A protein surface rich in proline, histidine and small residues poses a mixed chemical problem: its rings invite close packing, while its polar groups give up water readily only to a well-placed hydrogen-bonding partner. The surface here belonged to a CHRD domain-containing protein from Sandaracinus amylolyticus, and the binder was a nanobody. All structures and binding effects described were computed, and none was measured.

Target sequence: MIGLAVVGCGDDDEDAAFTSMLSLTTVEEVPVCPAAGADAMGSGDVLIDADGTSIRVMNLFYSGLSGPATAGHIHFGDRGEAGPVILPFADVTSPIDETFTAADYPASPPEGAPADFTAFVDAVRRGETYVNIHTEACAPGEIRAQIE

Starting nanobody: QVQLQESGGGLVQAGGSLRLSCAASGSISSNYAMGWYRQAPGKEREFVAGISRDGDTNYADSVKGRFTISRDNAKNTVYLQMNSLKPEDTAVYYCAVASGGLGLALLRYPNLVDYWGQGTQVTVSS

Structure prediction before any mutation:
Amino acid sequence: MIGLAVVGCGDDDEDAAFTSMLSLTTVEEVPVCPAAGADAMGSGDVLIDADGTSIRVMNLFYSGLSGPATAGHIHFGDRGEAGPVILPFADVTSPIDETFTAADYPASPPEGAPADFTAFVDAVRRGETYVNIHTEACAPGEIRAQIE
Amino acid sequence: QVQLQESGGGLVQAGGSLRLSCAASGSISSNYAMGWYRQAPGKEREFVAGISRDGDTNYADSVKGRFTISRDNAKNTVYLQMNSLKPEDTAVYYCAVASGGLGLALLRYPNLVDYWGQGTQVTVSS
Repeated sequence: MIGLAVVGCGDDDEDAAFTSMLSLTTVEEVPVCPAAGADAMGSGDVLIDADGTSIRVMNLFYSGLSGPATAGHIHFGDRGEAGPVILPFADVTSPIDETFTAADYPASPPEGAPADFTAFVDAVRRGETYVNIHTEACAPGEIRAQIE
Repeated sequence: QVQLQESGGGLVQAGGSLRLSCAASGSISSNYAMGWYRQAPGKEREFVAGISRDGDTNYADSVKGRFTISRDNAKNTVYLQMNSLKPEDTAVYYCAVASGGLGLALLRYPNLVDYWGQGTQVTVSS
């Protein structure tokens, strides 16, 4: 656990804030895109507040893509799996900075996905989600990082 | 968040026609595609048709020539005109939205659909 050092003297009623440093690479994608840019990569951070009420993707930079980014998401899925979109980014212009709350959770979640935002936050904390960036040449995704 | 409301489903005899509508409300990015999927009992959900904001279209081979997709950008509404219906077209039809620069390509992949509707039943009797 790095990125947040919490030194508490009292009783905490809630989980500590969660942080994850993202390293988006082509080899993390499922499937790996043959047309991906040779130097395609990205970096960024995910933060969940101590109350578990927001997920923030911040400082998400990318470069070397095969073409312009066309979409970006938080997906539900384990490393090595291709899972459904849960939280689409509104603006994929680098750098990406997006904050999600329960109001952003899908009204009709995909089958098998967490039923609500609270359950989704738990899935993020368990490493069951990932961030990726899509391009025209790599419609299933070009670069990806598990949130962990 | 985005809500999708389908309408226009129902029971129709083979050879007949139906027109489905899906209205989108809420905050959607300025650059998105809309489309339709369908799911028959015991089968995987399959792509039917999609249309980009600019009006480019894509159809599954099984419906090409019989189904026509169109949209009204002022109403954020997509339509599916279904002609020459066959019993094989019986399914729950789902509205789908994929946002981003090339949303039409993303609509072909169900795991890349950003938003789904709740579905409307189409039943084609023989």

Residues are numbered sequentially along each chain, not by an antibody scheme. Mutations always refer to the binder.

The first variant combined Y109T and Y115I, removing aromatic rings from CDR3 of a starting design that had no reliable pose. The pair was predicted to be affinity-reducing. The pose remained uncertain, so no contact could explain the loss, and the starting design stayed the running best.

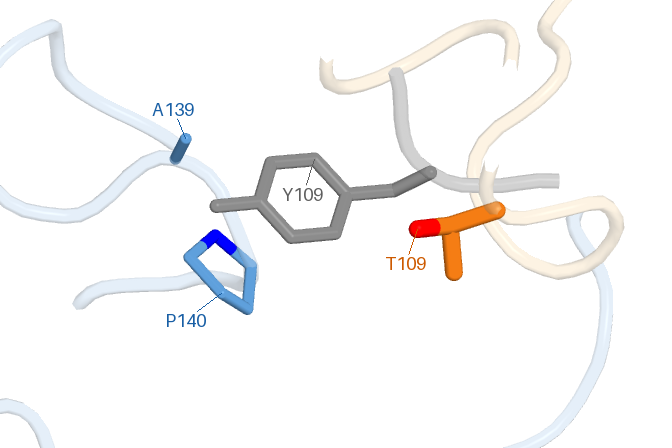
Y109T near target Ala139 and Pro140, with the old side chain gray, the new one orange and target residues blue. Each close-up shows one of several predicted models, with close polar atoms joined by dashes; the discussion ignores those that don't recur across predictions.

S29Q in CDR1 and Y109D in CDR3 also altered residues with no established contacts. Due to these mutations, the predicted interaction was greatly reinforced, and the variant became the running best. In the pose that emerged, Gln29 grazed target Thr70, Phe89 and Ala90, while Asp109 made no persistent contact. Such light touches hardly explained the gain.

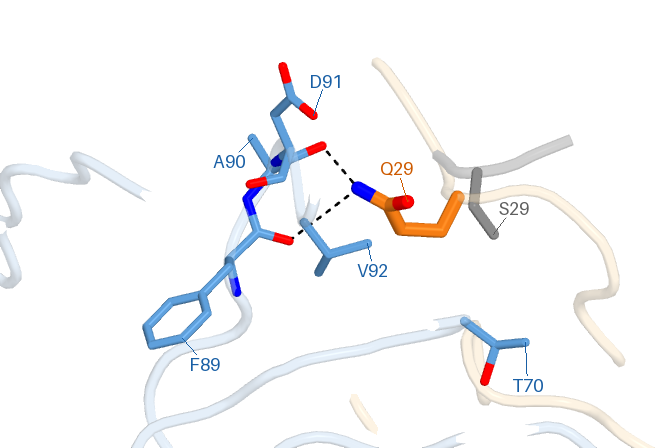
S29Q near target Thr70, Phe89 and Ala90, with the old binder superposed on the new pose.

S99K, L106I and D114Q all fell in CDR3. Ser99 had brushed target Thr70, Leu106 had rested against target Ala139, and Asp114 had hydrogen-bonded to target His73 while lying against Pro88. Following these mutations, the complex showed severely impaired predicted binding. No reliable pose remained. Losing a carboxylate suited to histidine may have mattered, as may the bulk of lysine.

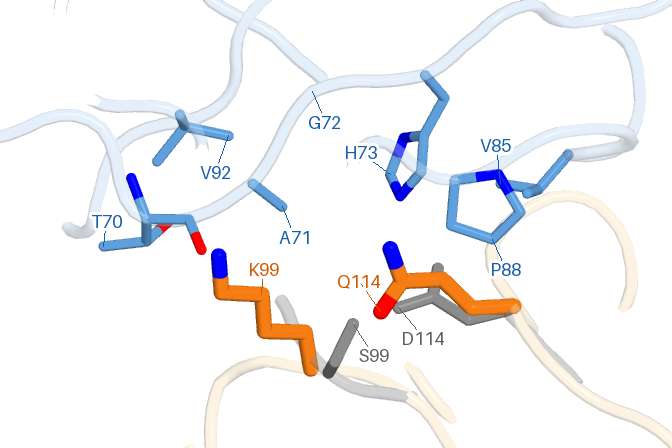
D114Q and S99K superposed on the earlier pose, near target Thr70, His73 and Pro88.

N111S and D114A shortened polar CDR3 side chains. Asn111 had hydrogen-bonded to the backbone of target Ala82, packed against Gly83 and Pro84, and formed a main-chain hydrogen bond with Val85; Asp114 had engaged target His73 and Pro88. The variant behaved in the model as a badly compromised binder. Its placement became uncertain, plausibly because serine has less reach and alanine's side chain cannot hydrogen-bond.

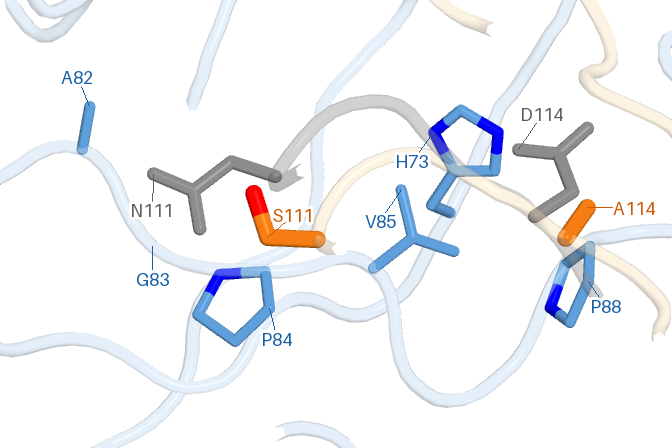
N111S and D114A near target His73, Ala82 to Val85, and Pro88.

Q29S, L106G and L107F came next. Gln29 had grazed target Thr70, Phe89 and Ala90, and Leu106 had met target Ala139; Leu107 had no lasting contact. In comparison to the running best, this binder showed a predicted gain in affinity, and it was carried forward.

None of the new residues touched the target consistently. However, Ser99 gained a hydrogen bond to the backbone of target Thr70, Leu102 exchanged target Glu136 for His134, and Gln118 left target Ala107. Glycine's flexibility may have let CDR3 settle differently. Since Ser29 had been restored, Y109D seemed the likelier source of the earlier gain, though it was never tested alone.

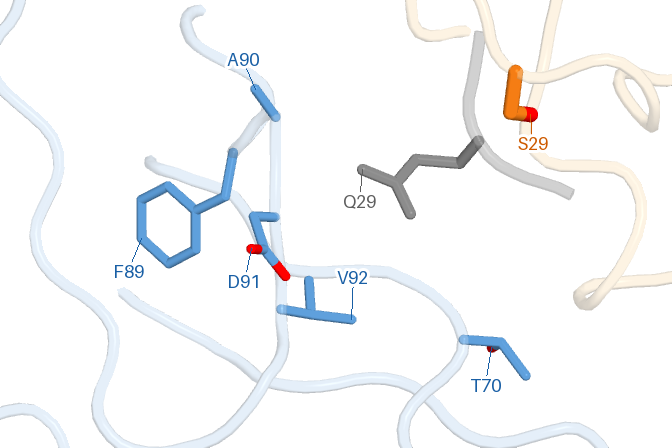
Q29S near target Thr70, Phe89 and Ala90.

D114E and Y115F were chemically conservative. Asp114 had bonded to target His73, and both it and Tyr115 had leaned on target Pro88. The predicted direction of binding was sharply downward, and the pose lost definition. Charge and aromaticity were preserved, suggesting that aspartate's exact length, tyrosine's hydroxyl, or both mattered.

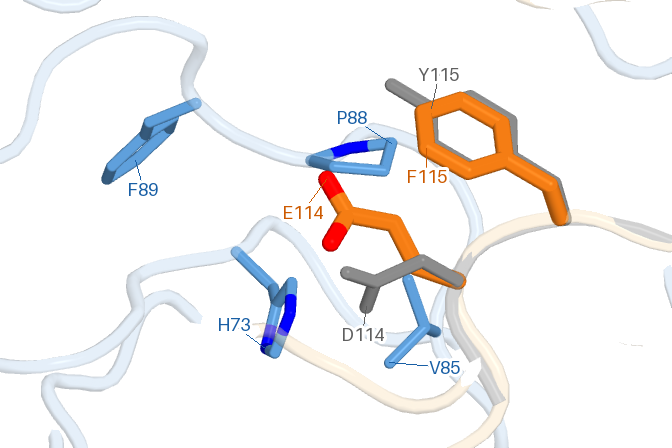
D114E and Y115F superposed on the earlier pose, near target His73 and Pro88.

S99K, N111Q and D114N changed the residues hydrogen-bonded to target Thr70, Ala82 and His73, respectively. The set was predicted to be strongly affinity-reducing, leaving no dependable pose. Every replacement could still hydrogen-bond, so polarity alone seemed insufficient: the first two were longer, and the third lacked aspartate's charge.

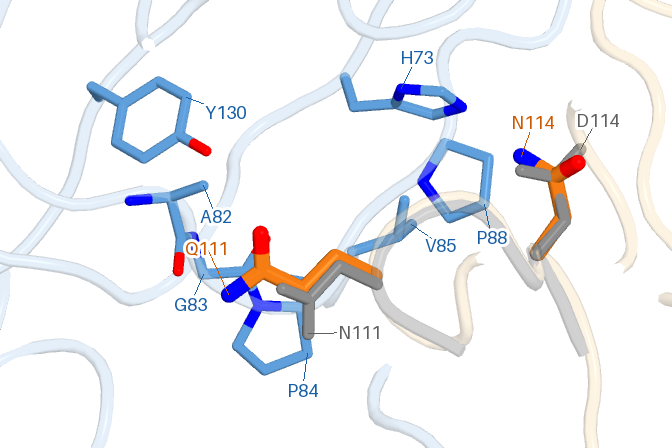
N111Q and D114N superposed on the earlier pose, near target His73 and Ala82 to Val85.

N111I and D114Y put greasier side chains in place of the partners of target Ala82 and His73. With these mutations, the modelled interaction was severely undermined. No clear pose survived. Isoleucine cannot supply asparagine's side-chain hydrogen bond, and tyrosine was probably a poor steric substitute for aspartate.

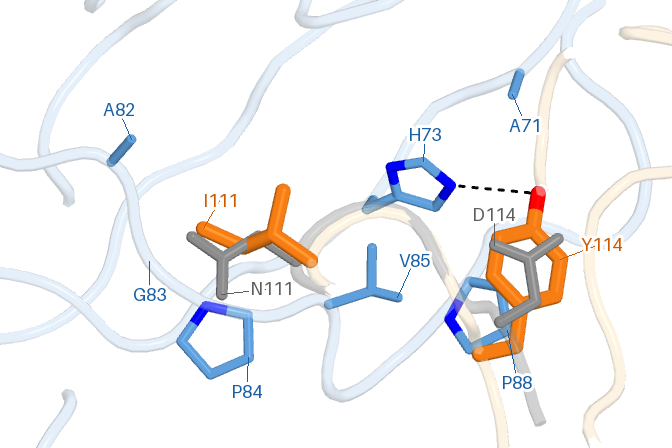
N111I and D114Y near target His73, Ala82 to Val85, and Pro88.

A33D in CDR1 and S52T in CDR2 changed residues that made no regular contact with the target. Afterwards the complex showed improved predicted binding, and this variant became the running best. Neither new residue engaged the target either, so contacts did not explain the result; an indirect effect on loop shape was possible.

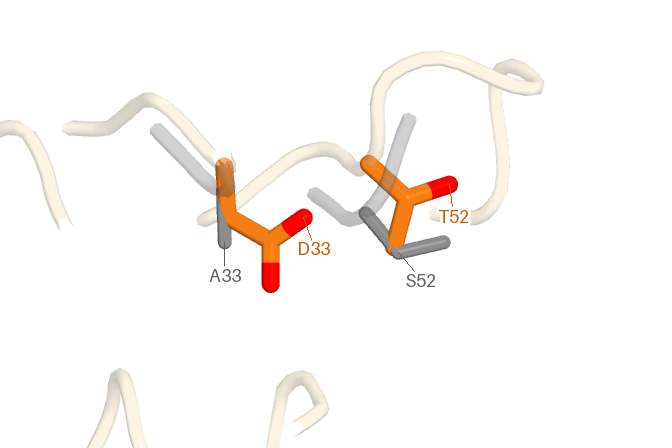
A33D and S52T, with no target residue close enough to draw.

L112I and Y115S altered CDR3 residues that had packed against target Pro140 and Pro88, respectively. The variant was modelled as a much weaker binder, without a settled pose. Serine gave up a ring suited to lying against proline, and isoleucine's earlier branching may have fitted less well than leucine.

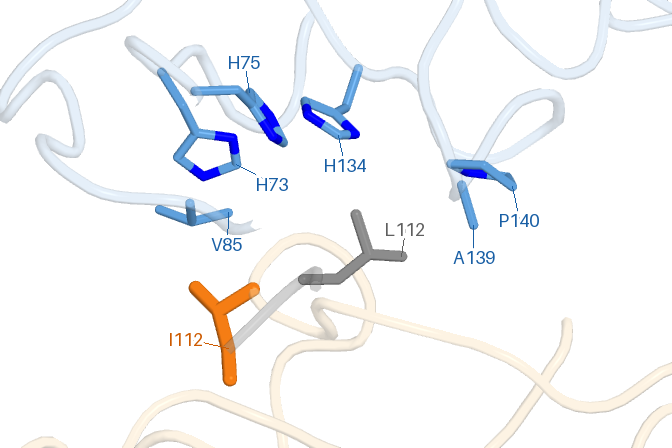
L112I near target His134, Ala139 and Pro140.

S99P, G101N and L112Y followed. Ser99 had bonded to the backbone of target Thr70, Gly101 had skimmed target Thr70 and Glu136, and Leu112 had met target Pro140. Compared with the running best, the binder showed a large predicted loss of affinity. It could not be placed reliably. Proline removed a hydroxyl and constrained the backbone, while the other mutations may have added crowding.

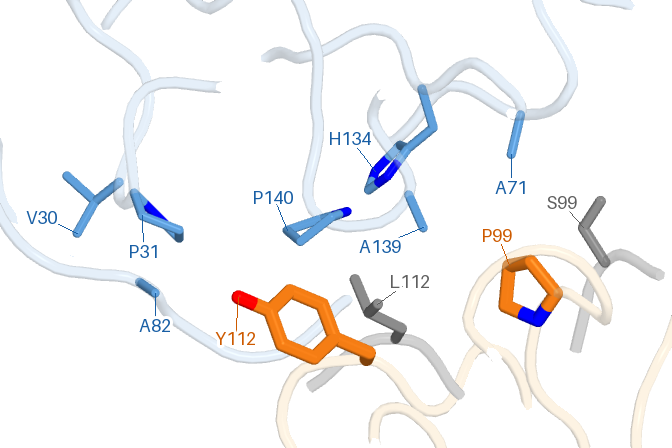
L112Y and S99P near target Ala71, His134 and Pro140.

G101E, P110T and L112G replaced the glycine beside target Thr70 and Glu136, a proline without steady contact, and the leucine against target Pro140. Predicted binding moved steeply downward, with no trustworthy pose. Glutamate might have been repelled by target Glu136, and the other changes probably loosened the loop and removed packing.

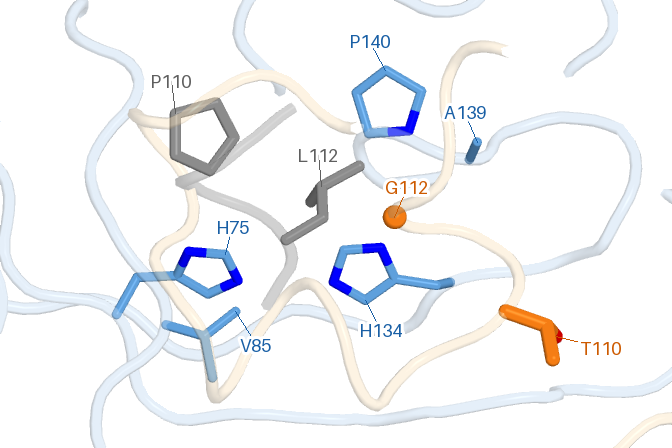
L112G and P110T near target Val85, His134 and Pro140.

N111H and L112Y introduced rings where Asn111 had held the target's Ala82 to Val85 stretch and Leu112 had touched target Pro140. The pair was computed to be strongly affinity-reducing. The pose became indeterminate, perhaps because the rings could not reproduce the fit of the smaller residues.

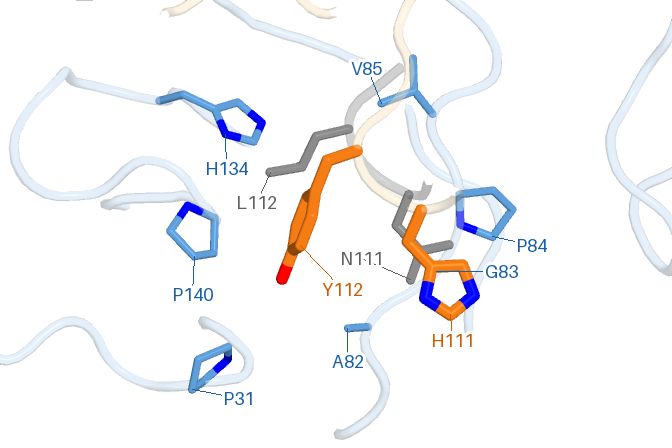
N111H and L112Y near target Ala82 to Val85 and Pro140.

G101L and N111Y enlarged the glycine bordering target Thr70 and Glu136 and the asparagine bonded to target Ala82. Owing to these mutations, the predicted interaction was greatly weakened. No credible pose was found, consistent with limited room at either position or with loss of the amide's hydrogen bond.

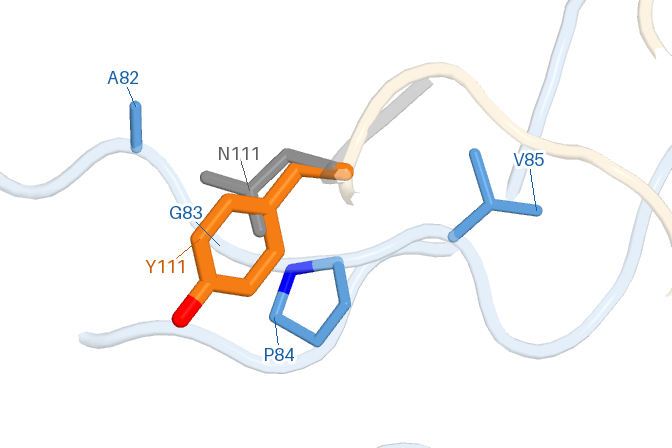
N111Y superposed on the earlier pose, near target Ala82 to Val85.

L102F, N111R and Y115L changed the residues lying against target His134 and Ala139, Ala82 to Val85, and Pro88, respectively. The resulting complex showed heavily impaired predicted binding and no secure pose. Arginine may have overreached the backbone site that asparagine fitted, although either packing change could have contributed.

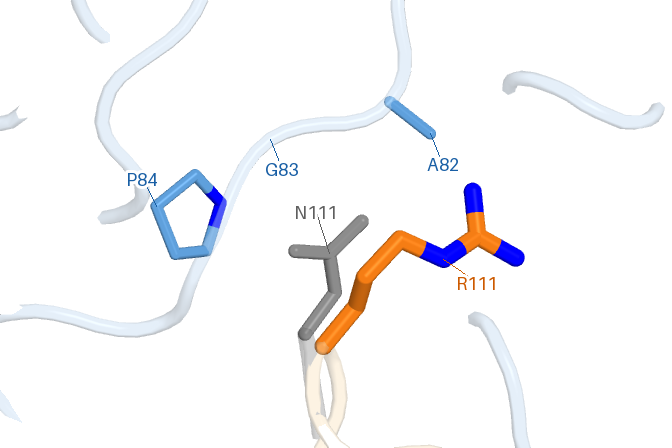
N111R near target Ala82, Gly83 and Pro84.

S99N, G101T and L112Y revisited the serine bonded to target Thr70, the glycine skimming target Thr70 and Glu136, and the leucine on target Pro140. The variant behaved in the model as a far poorer binder, yet it retained a pose. Asn99 kept the bond to Thr70's backbone, and Thr101 packed against that same target residue. Tyr112 met target His134 and Pro140, framework Tyr94 reached target Ser108, and Leu102 lost His134. Tyrosine may have displaced Leu102, but the contacts did not account for so large a loss.

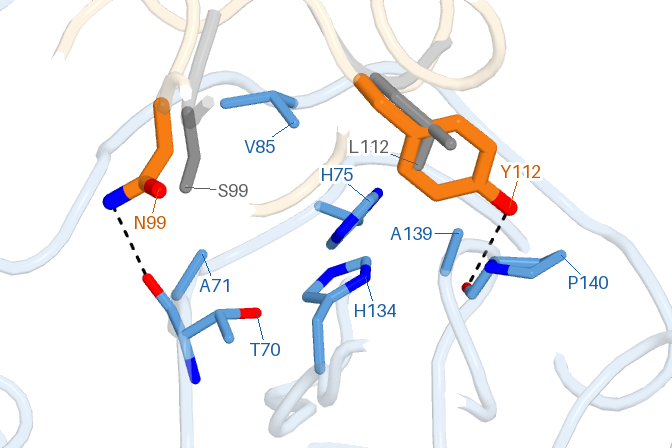
L112Y and S99N near target Thr70, His134 and Pro140.

The best design overall was the one completed by A33D and S52T, which also carried L106G, L107F and Y109D. It had a confidently modelled interface and was predicted to bind far better than the start.

Final sequence: QVQLQESGGGLVQAGGSLRLSCAASGSISSNYDMGWYRQAPGKEREFVAGITRDGDTNYADSVKGRFTISRDNAKNTVYLQMNSLKPEDTAVYYCAVASGGLGLAGFRDPNLVDYWGQGTQVTVSS

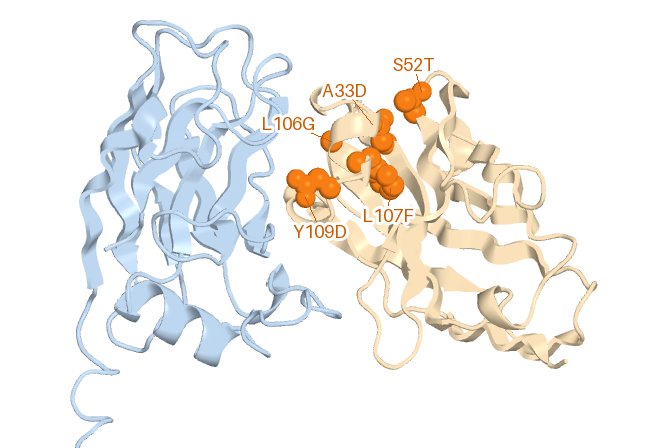
The final complex, with the target pale blue, the binder pale orange and side chains differing from the start as orange spheres.

The predictions favored a CDR3 with compact polar residues: Ser99 for the backbone of target Thr70, Asn111 for target Ala82 to Val85, and Asp114 for target His73. Hydrophobic packing came from Leu102 on target His134 and Ala139, Leu112 on target Pro140, and Tyr115 on target Pro88. In the framework, Gln39 hydrogen-bonded to target Glu111, the Gly117 backbone bonded to target Ser108, and Gln1 lay against target Asp104, though none of these was varied.

Every variant altering Ser99, Gly101, Leu102, Asn111, Leu112, Asp114 or Tyr115 fared worse, even with conservative replacements. Because mutations always came in groups, individual requirements remained inferences. The predictions favored keeping the size and chemistry of these residues, avoiding extra bulk among them, and seeking gains at positions such as 33, 52, 106, 107 and 109, whose final side chains made no steady contact with the target.